# Side-chain recognition between a minibinder and archaeal GrpE

The target was the archaeal nucleotide exchange factor GrpE: MGLRILDGMSEEGAESLEELKAQNKELLERLSYAMAEMANLRRVMEKEVSRAEQAAAERLLRKLITVYEDLERVVKSLETTDAPPTLAQALQMVYRELTNILASEGVEKMDVIGKEFNPFDHEAVEYIESDTVTVDTVAEVLSNGYRMGDKILKPPRVKVARPMKQSSG

The starting design was a 66-residue minibinder: SAREELRRAREEGGPALYRMFALLLMLRAALRGDRDEVRRILDEAIPHLPPEHAERARRIAEALMS

Modelled complex:
């Protein structure tokens, strides 16, 4: 039940009531705007937290990939040594399970030998001149690269073959 | 500690990172000859793994302790 204007109420009283209605409407509009801004802020904050968590997980994954590569080398070396069969089997089981986990997360070893060098995805360590290529081409993979979809977790470190330039030198 | 490292991985990483880290910690313990630590890491990890993954982790730990 709101205030009622009685018969005979002065013009000053009616005018004051209209001012209060206008103020109330303005306050309601300001409150609605503030609530919308709070909702927008919450969405932005949720995205920022998610990005930070993903960045931390990616840093850890990059470190784990280097250990995974070390394990791969050990497992392969066991094929040519007289290691106890149970030890070799245990190490292979760990390596295979890690490979399965990486695959299930969409992590792929990059296959770049013989393909065009891409400075956004690949890390060139050395350049050599070649008369068999027409564009900068990955000639050798010195360290494997890994990606998850279109995101490079670890760029391959490569030797790049460049087209030879003729000069009067 | 390994338990502290596992807890942080669970809180900061997804399920895949947690599984990888648990396996690598067990491997590190096995390479040091510490079979008790392999068991402790397994026991800490199992409650946080789906049954299928927990079973594979047990088989790997048994091979590492053999």

The site was a largely hydrophobic helical surface, with target Leu60, Leu64, Val67, Val94, Leu98, Ile101 and Leu102 lying alongside the acidic Glu97. Helix 2 of the binder supplied most of the contacts, while helix 4 covered the target from Ala90 to Glu97.

All structures were computer models, and the effects on binding were predicted from them rather than measured. Each variant was made from the current lead, initially the starting design, and compared with it. Changes were carried forward only when the variant took the lead.

## Leu17Ala + Leu24Lys

Together, these helix 2 changes were predicted to diminish binding. Binder Leu17 had rested against target Ala57, Leu60 and Leu61, and binder Leu24 against target Val67 and Leu98. The variant could not be placed reliably. Lost hydrophobic surface, a buried charge or both may have been responsible.

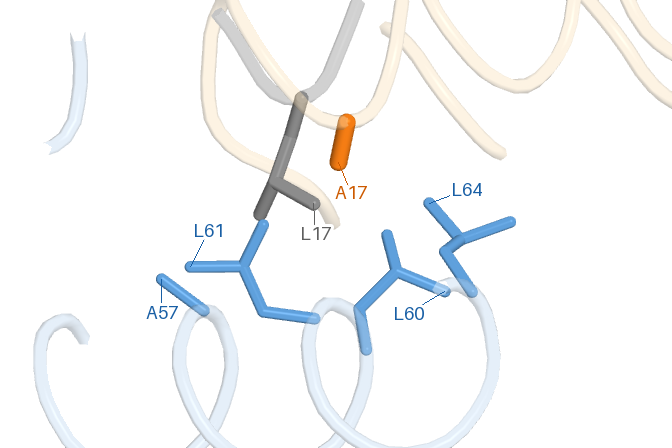
Leu17Ala beside target Ala57, Leu60, Leu61 and Leu64, with the old side chain gray, the new one orange and target residues blue. The close-ups each come from a single predicted structure, whose polar contacts are dashed; the text follows the consensus of the predictions, so the two can differ.

## Leu64Tyr

Tyrosine at binder position 64 diminished predicted binding. The helix 4 leucine had covered target Ala90 and Val94. No dependable arrangement emerged for the variant, but a long, rigid ring may have fitted poorly so near the target helix.

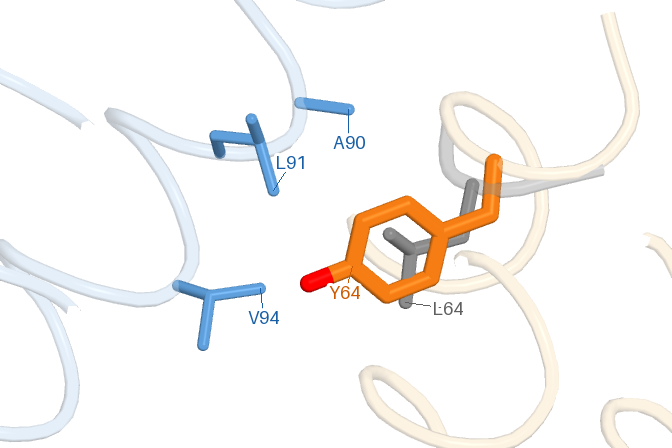
Leu64Tyr laid onto the earlier pose, near target Ala90, Leu91 and Val94.

## Arg19Tyr + Leu64Trp

This pair was predicted to diminish binding. Binder Arg19 had formed a salt bridge with target Glu97 and leaned on target Ile101. Tyrosine removed that charge, while tryptophan added bulk where leucine had met target Ala90 and Val94. The complex was uncertain, and the two effects could not be separated.

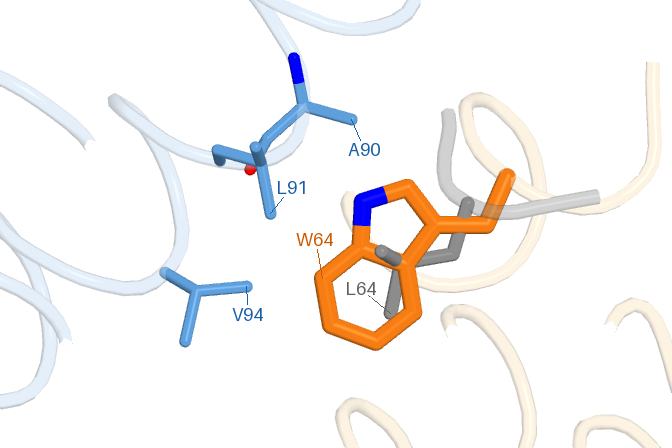
Leu64Trp superimposed on the earlier pose, with target Ala90, Leu91 and Val94.

## Met20Asp

Predicted binding diminished with Met20Asp. The methionine had reached from helix 2 into a cluster of target Leu64, Leu98, Ile101 and Leu102. The new contacts were unresolved, but a short carboxylate would probably lose water there without finding a polar partner.

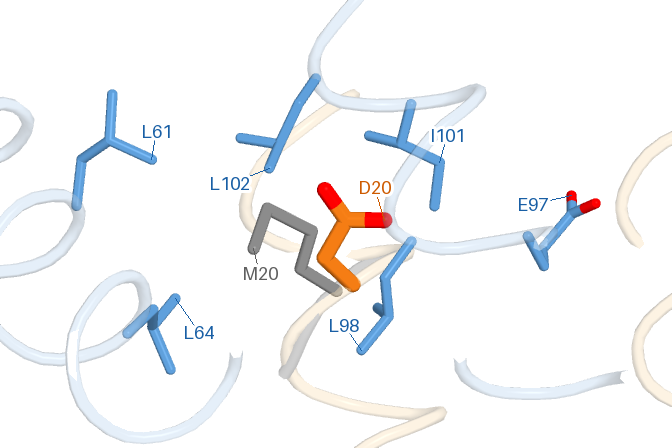
Met20Asp on the earlier pose, among target Leu61, Leu64, Glu97, Leu98, Ile101 and Leu102.

## Leu27Ile + Arg56Tyr

The combination was expected to diminish binding. Binder Leu27 had touched target Leu71 and Leu91, while Arg56 on binder helix 4 had made a salt bridge to target Glu97. Without a trustworthy model of the variant, altered branching and lost charge both remained plausible causes.

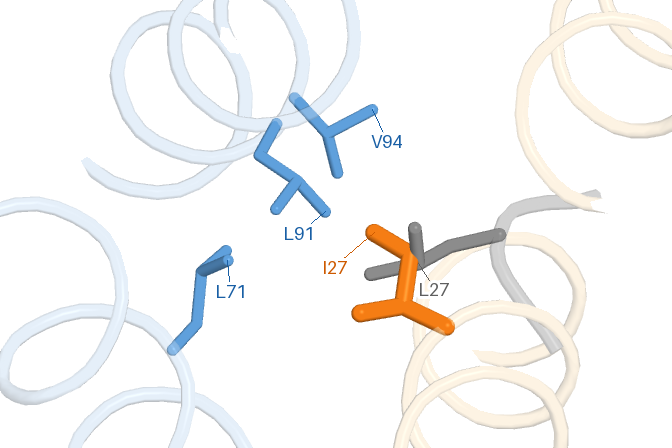
Leu27Ile with target Leu71, Leu91 and Val94.

## Tyr18His + Arg39Gln

These changes were predicted to boost binding, and the variant became the current lead. Neither position 18 on binder helix 2 nor position 39 on helix 3 held a steady contact with the target, before or after. The contacts therefore did not explain the gain, and neither change could be credited alone.

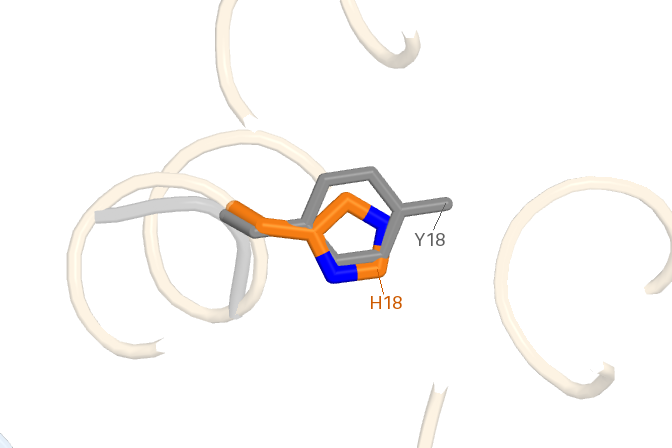
Tyr18His with the old binder laid onto the new pose and no target residue close enough to draw.

## Arg8Asp + Met20Ile

Modelled binding diminished with this pair. Position 8 on binder helix 1 made no lasting target contact in either form. Isoleucine at position 20 kept target Leu64, Leu98 and Ile101 but lost Leu102. Its shorter reach may have mattered, although the charge reversal could also have contributed.

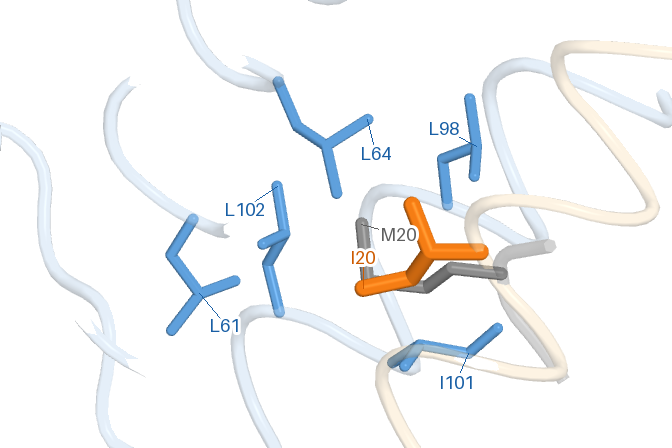
Met20Ile among target Leu61, Leu64, Leu98, Ile101 and Leu102.

## Glu5Asp + Leu23Ile

These conservative changes were predicted to diminish binding. Position 5 on binder helix 1 stayed outside the interface. On helix 2, Leu23 had lain against target Glu97 and Leu98, whereas isoleucine met Val94 and Glu97. Losing target Leu98 was a possible cause, though no variant isolated it.

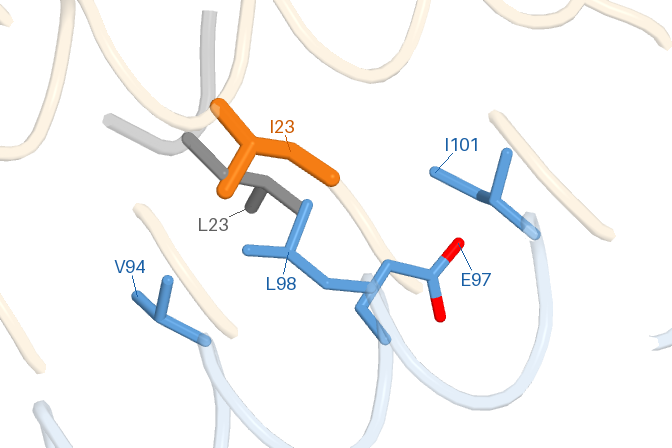
Leu23Ile beside target Val94, Glu97, Leu98 and Ile101.

## Ala63Arg

Arginine at position 63 diminished computed binding. The alanine on binder helix 4 had sat against target Ala90. The variant's placement was uncertain, but such a close approach between methyl groups probably left little room for a long, charged side chain.

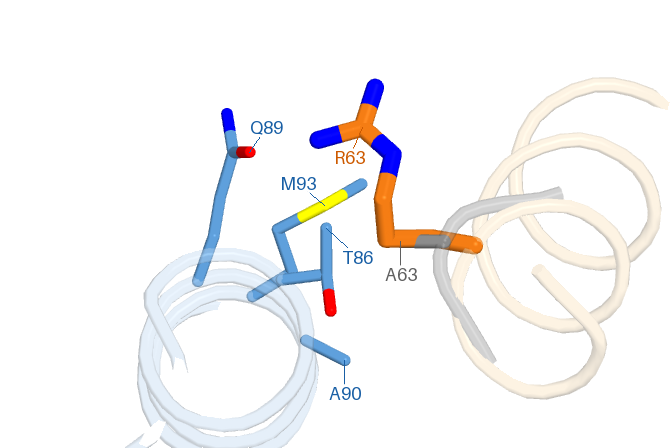
Ala63Arg near target Thr86, Gln89, Ala90 and Met93.

## Ile60Leu

Ile60Leu was predicted to diminish binding sharply. Isoleucine on binder helix 4 had fitted against target Met93 and Glu97, and its isomer yielded no reliable complex. Because size and hydrophobicity hardly changed, the result suggested that the location of the branch mattered.

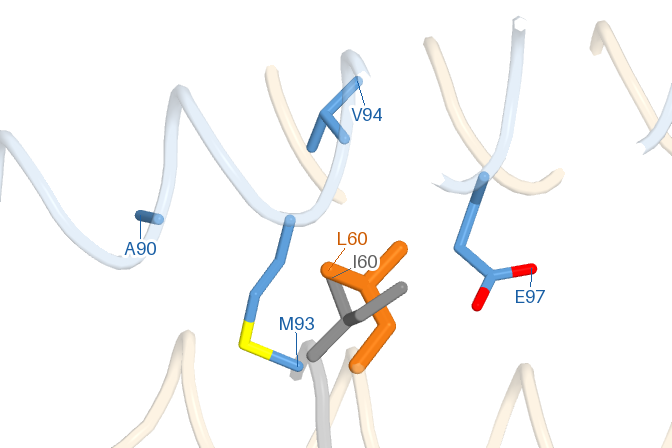
Ile60Leu with target Ala90, Met93, Val94 and Glu97.

## Leu17Val

Valine at position 17 boosted predicted binding and was carried forward. In the current lead, binder Leu17 had only grazed target Leu64, whereas valine settled against both target Leu60 and Leu64. The shorter, β-branched side chain apparently suited this patch better, making fuller contact with fewer atoms.

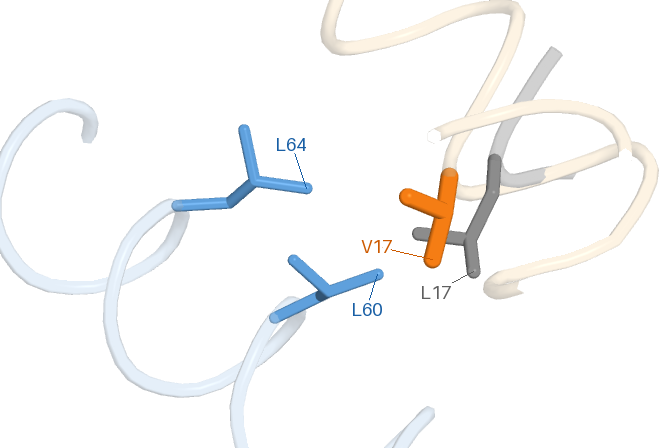
Leu17Val beside target Leu60 and Leu64.

## Met20Phe

This change was expected to diminish binding. Phenylalanine retained methionine's partners, target Leu64, Leu98, Ile101 and Leu102, but binder Val17 lost its contact with target Leu64. The rigid ring may have occupied the cluster at the expense of neighbouring packing.

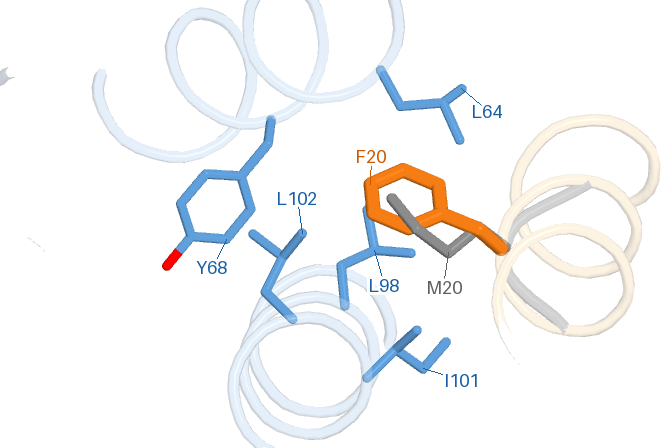
Met20Phe with the old binder laid onto the new pose, among target Leu64, Tyr68, Leu98, Ile101 and Leu102.

## Val17Leu + Met20Leu

Leucine at both positions greatly diminished predicted binding. Binder Val17 and Met20 had shared target Leu64 within a patch running from Leu60 to Leu102, and the variant found no convincing fit. Restoring binder Leu17 undid an earlier gain, but the separate cost of Met20Leu was unknown.

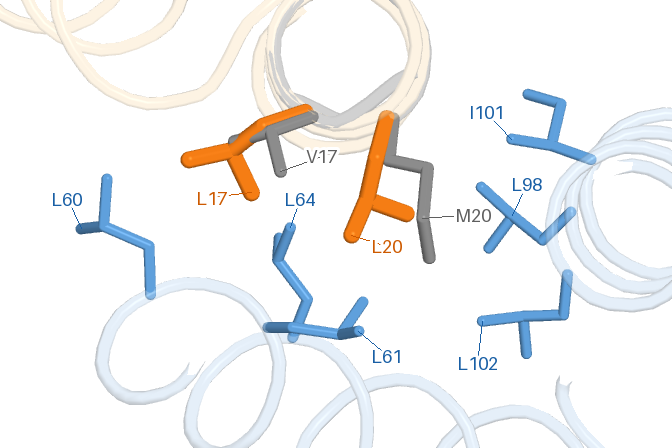
Val17Leu + Met20Leu on the earlier pose, with target Leu60, Leu61, Leu64, Leu98, Ile101 and Leu102.

## Phe21Val

Phe21Val was predicted to boost binding greatly, and the variant became the current lead. Both side chains reached from helix 2 to target Leu64, so the contacts alone did not account for the gain. Removing the ring may have let the helices sit together more comfortably while preserving a hydrophobic contact.

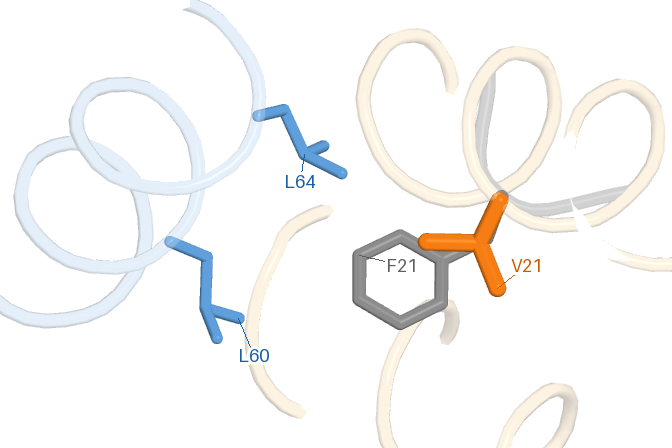
Phe21Val next to target Leu60 and Leu64.

## Pro47Arg

Predicted binding was essentially unchanged by Pro47Arg, which was not kept. Neither residue engaged the target steadily from this binder loop, consistent with its tolerance of a very different side chain.

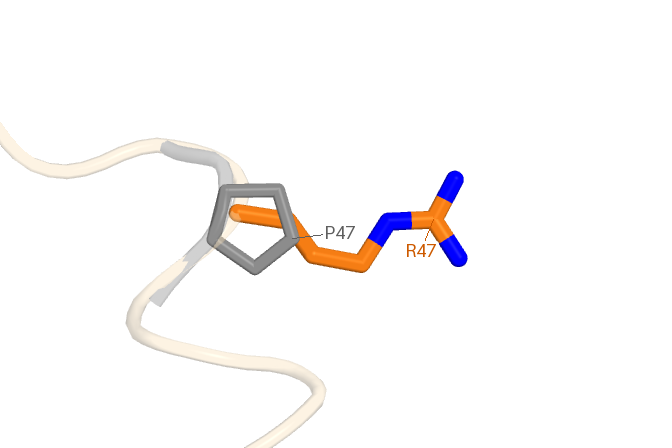
Pro47Arg, with no target residue near enough to draw.

## Ala63Tyr

Tyrosine at position 63 was predicted to diminish binding severely. It kept the alanine's contacts in the current lead, target Ala90 and Met93, and added packing and a hydrogen bond with target Gln89. Binder Leu27 also gained target Val94. These additions did not explain the loss, although crowding would fit both this result and that of Ala63Arg.

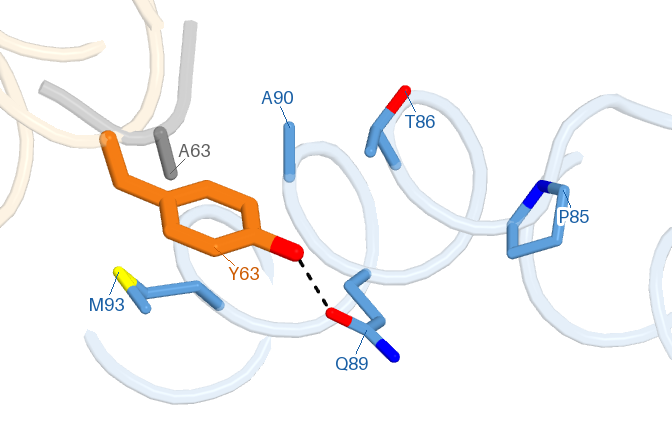
Ala63Tyr with target Pro85, Thr86, Gln89, Ala90 and Met93.

## Val17Phe + Leu31Trp

Computed binding diminished steeply with these two aromatic residues on helix 2. Binder Val17 had nestled against target Leu60 and Leu64, while binder Leu31 had only brushed target Leu87. The variant could not be positioned with confidence, and excess bulk at either site may have been responsible.

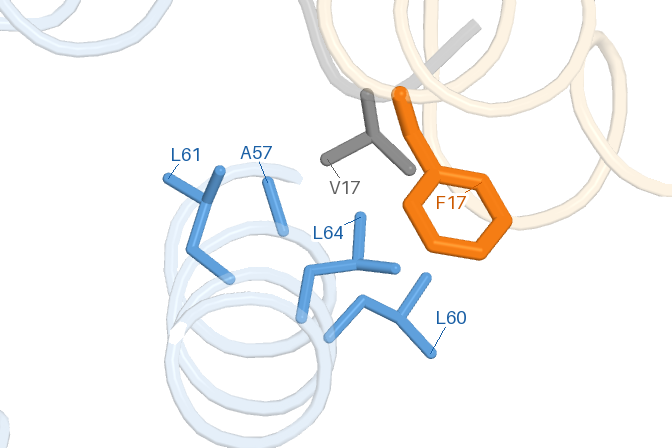
Val17Phe near target Ala57, Leu60, Leu61 and Leu64.

## Arg19Met

Arg19Met was predicted to diminish binding. Methionine on helix 2 still lay against target Glu97 and Ile101 but could not reproduce arginine's salt bridge to the glutamate. With both partners retained, the loss pointed to the value of the positive charge.

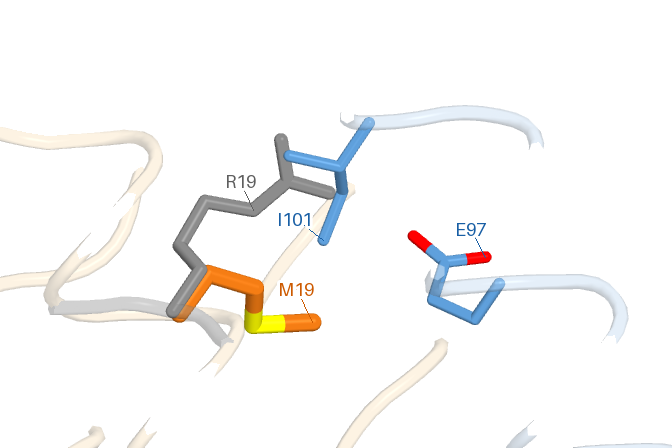
Arg19Met beside target Glu97 and Ile101.

## Glu12Met

This change left predicted binding about the same and was not adopted. From binder helix 1, both side chains merely skimmed target Glu53, Ala56, Ala57 and Leu60. The position was probably too peripheral for added hydrophobicity to help.

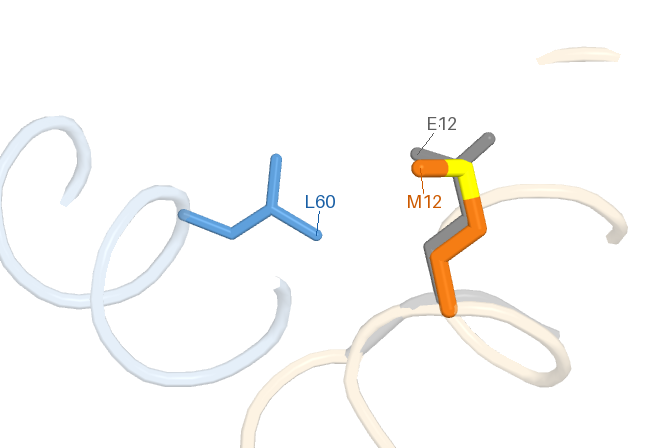
Glu12Met near target Leu60.

## Tyr18His + Arg39Gln + Leu17Val + Phe21Val

The best design overall carried these four changes and was predicted to bind far better than the start, with a confidently modelled interface.

Its sequence was: SAREELRRAREEGGPAVHRMVALLLMLRAALRGDRDEVQRILDEAIPHLPPEHAERARRIAEALMS

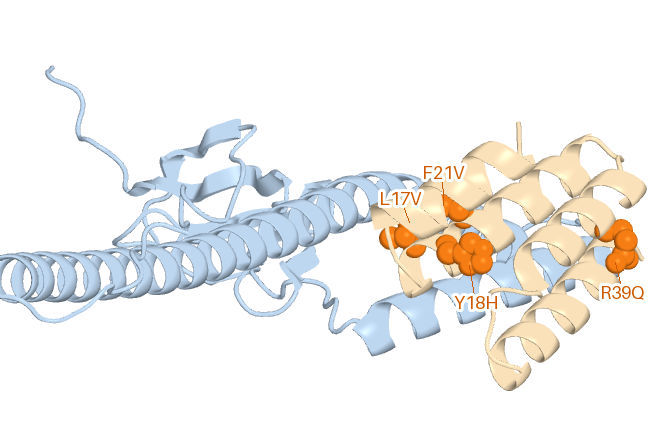
The whole final complex, with the target pale blue, the binder pale orange and side chains that differ from the start as orange spheres.

## What GrpE wanted from a binder

On binder helix 2, the predictions favored an aliphatic face. Compact valines at positions 17 and 21 met target Leu64, and flexible Met20 reached across target Leu64, Leu98, Ile101 and Leu102. Binder Leu23, Leu24 and Leu27 extended this face toward target Val67, Leu91 and Leu98, although they were changed only in pairs with other positions. Away from the interface, binder His18 and Gln39 were favored together, for reasons that remained unclear.

On binder helix 4, the preferred residues were β-branched Ile60, small Ala63 and aliphatic Leu64, covering target Ala90, Met93 and Val94. Binder Arg19 and Arg56 paired with target Glu97, and the evidence for needing a positive charge was clearer at position 19.

The predictions argued against putting charge in the hydrophobic cluster, removing the arginines beside it, or placing aromatic rings at binder positions 20, 21, 63 and 64, and possibly 17. On this surface they favored a close match of shape over larger side chains or additional contacts.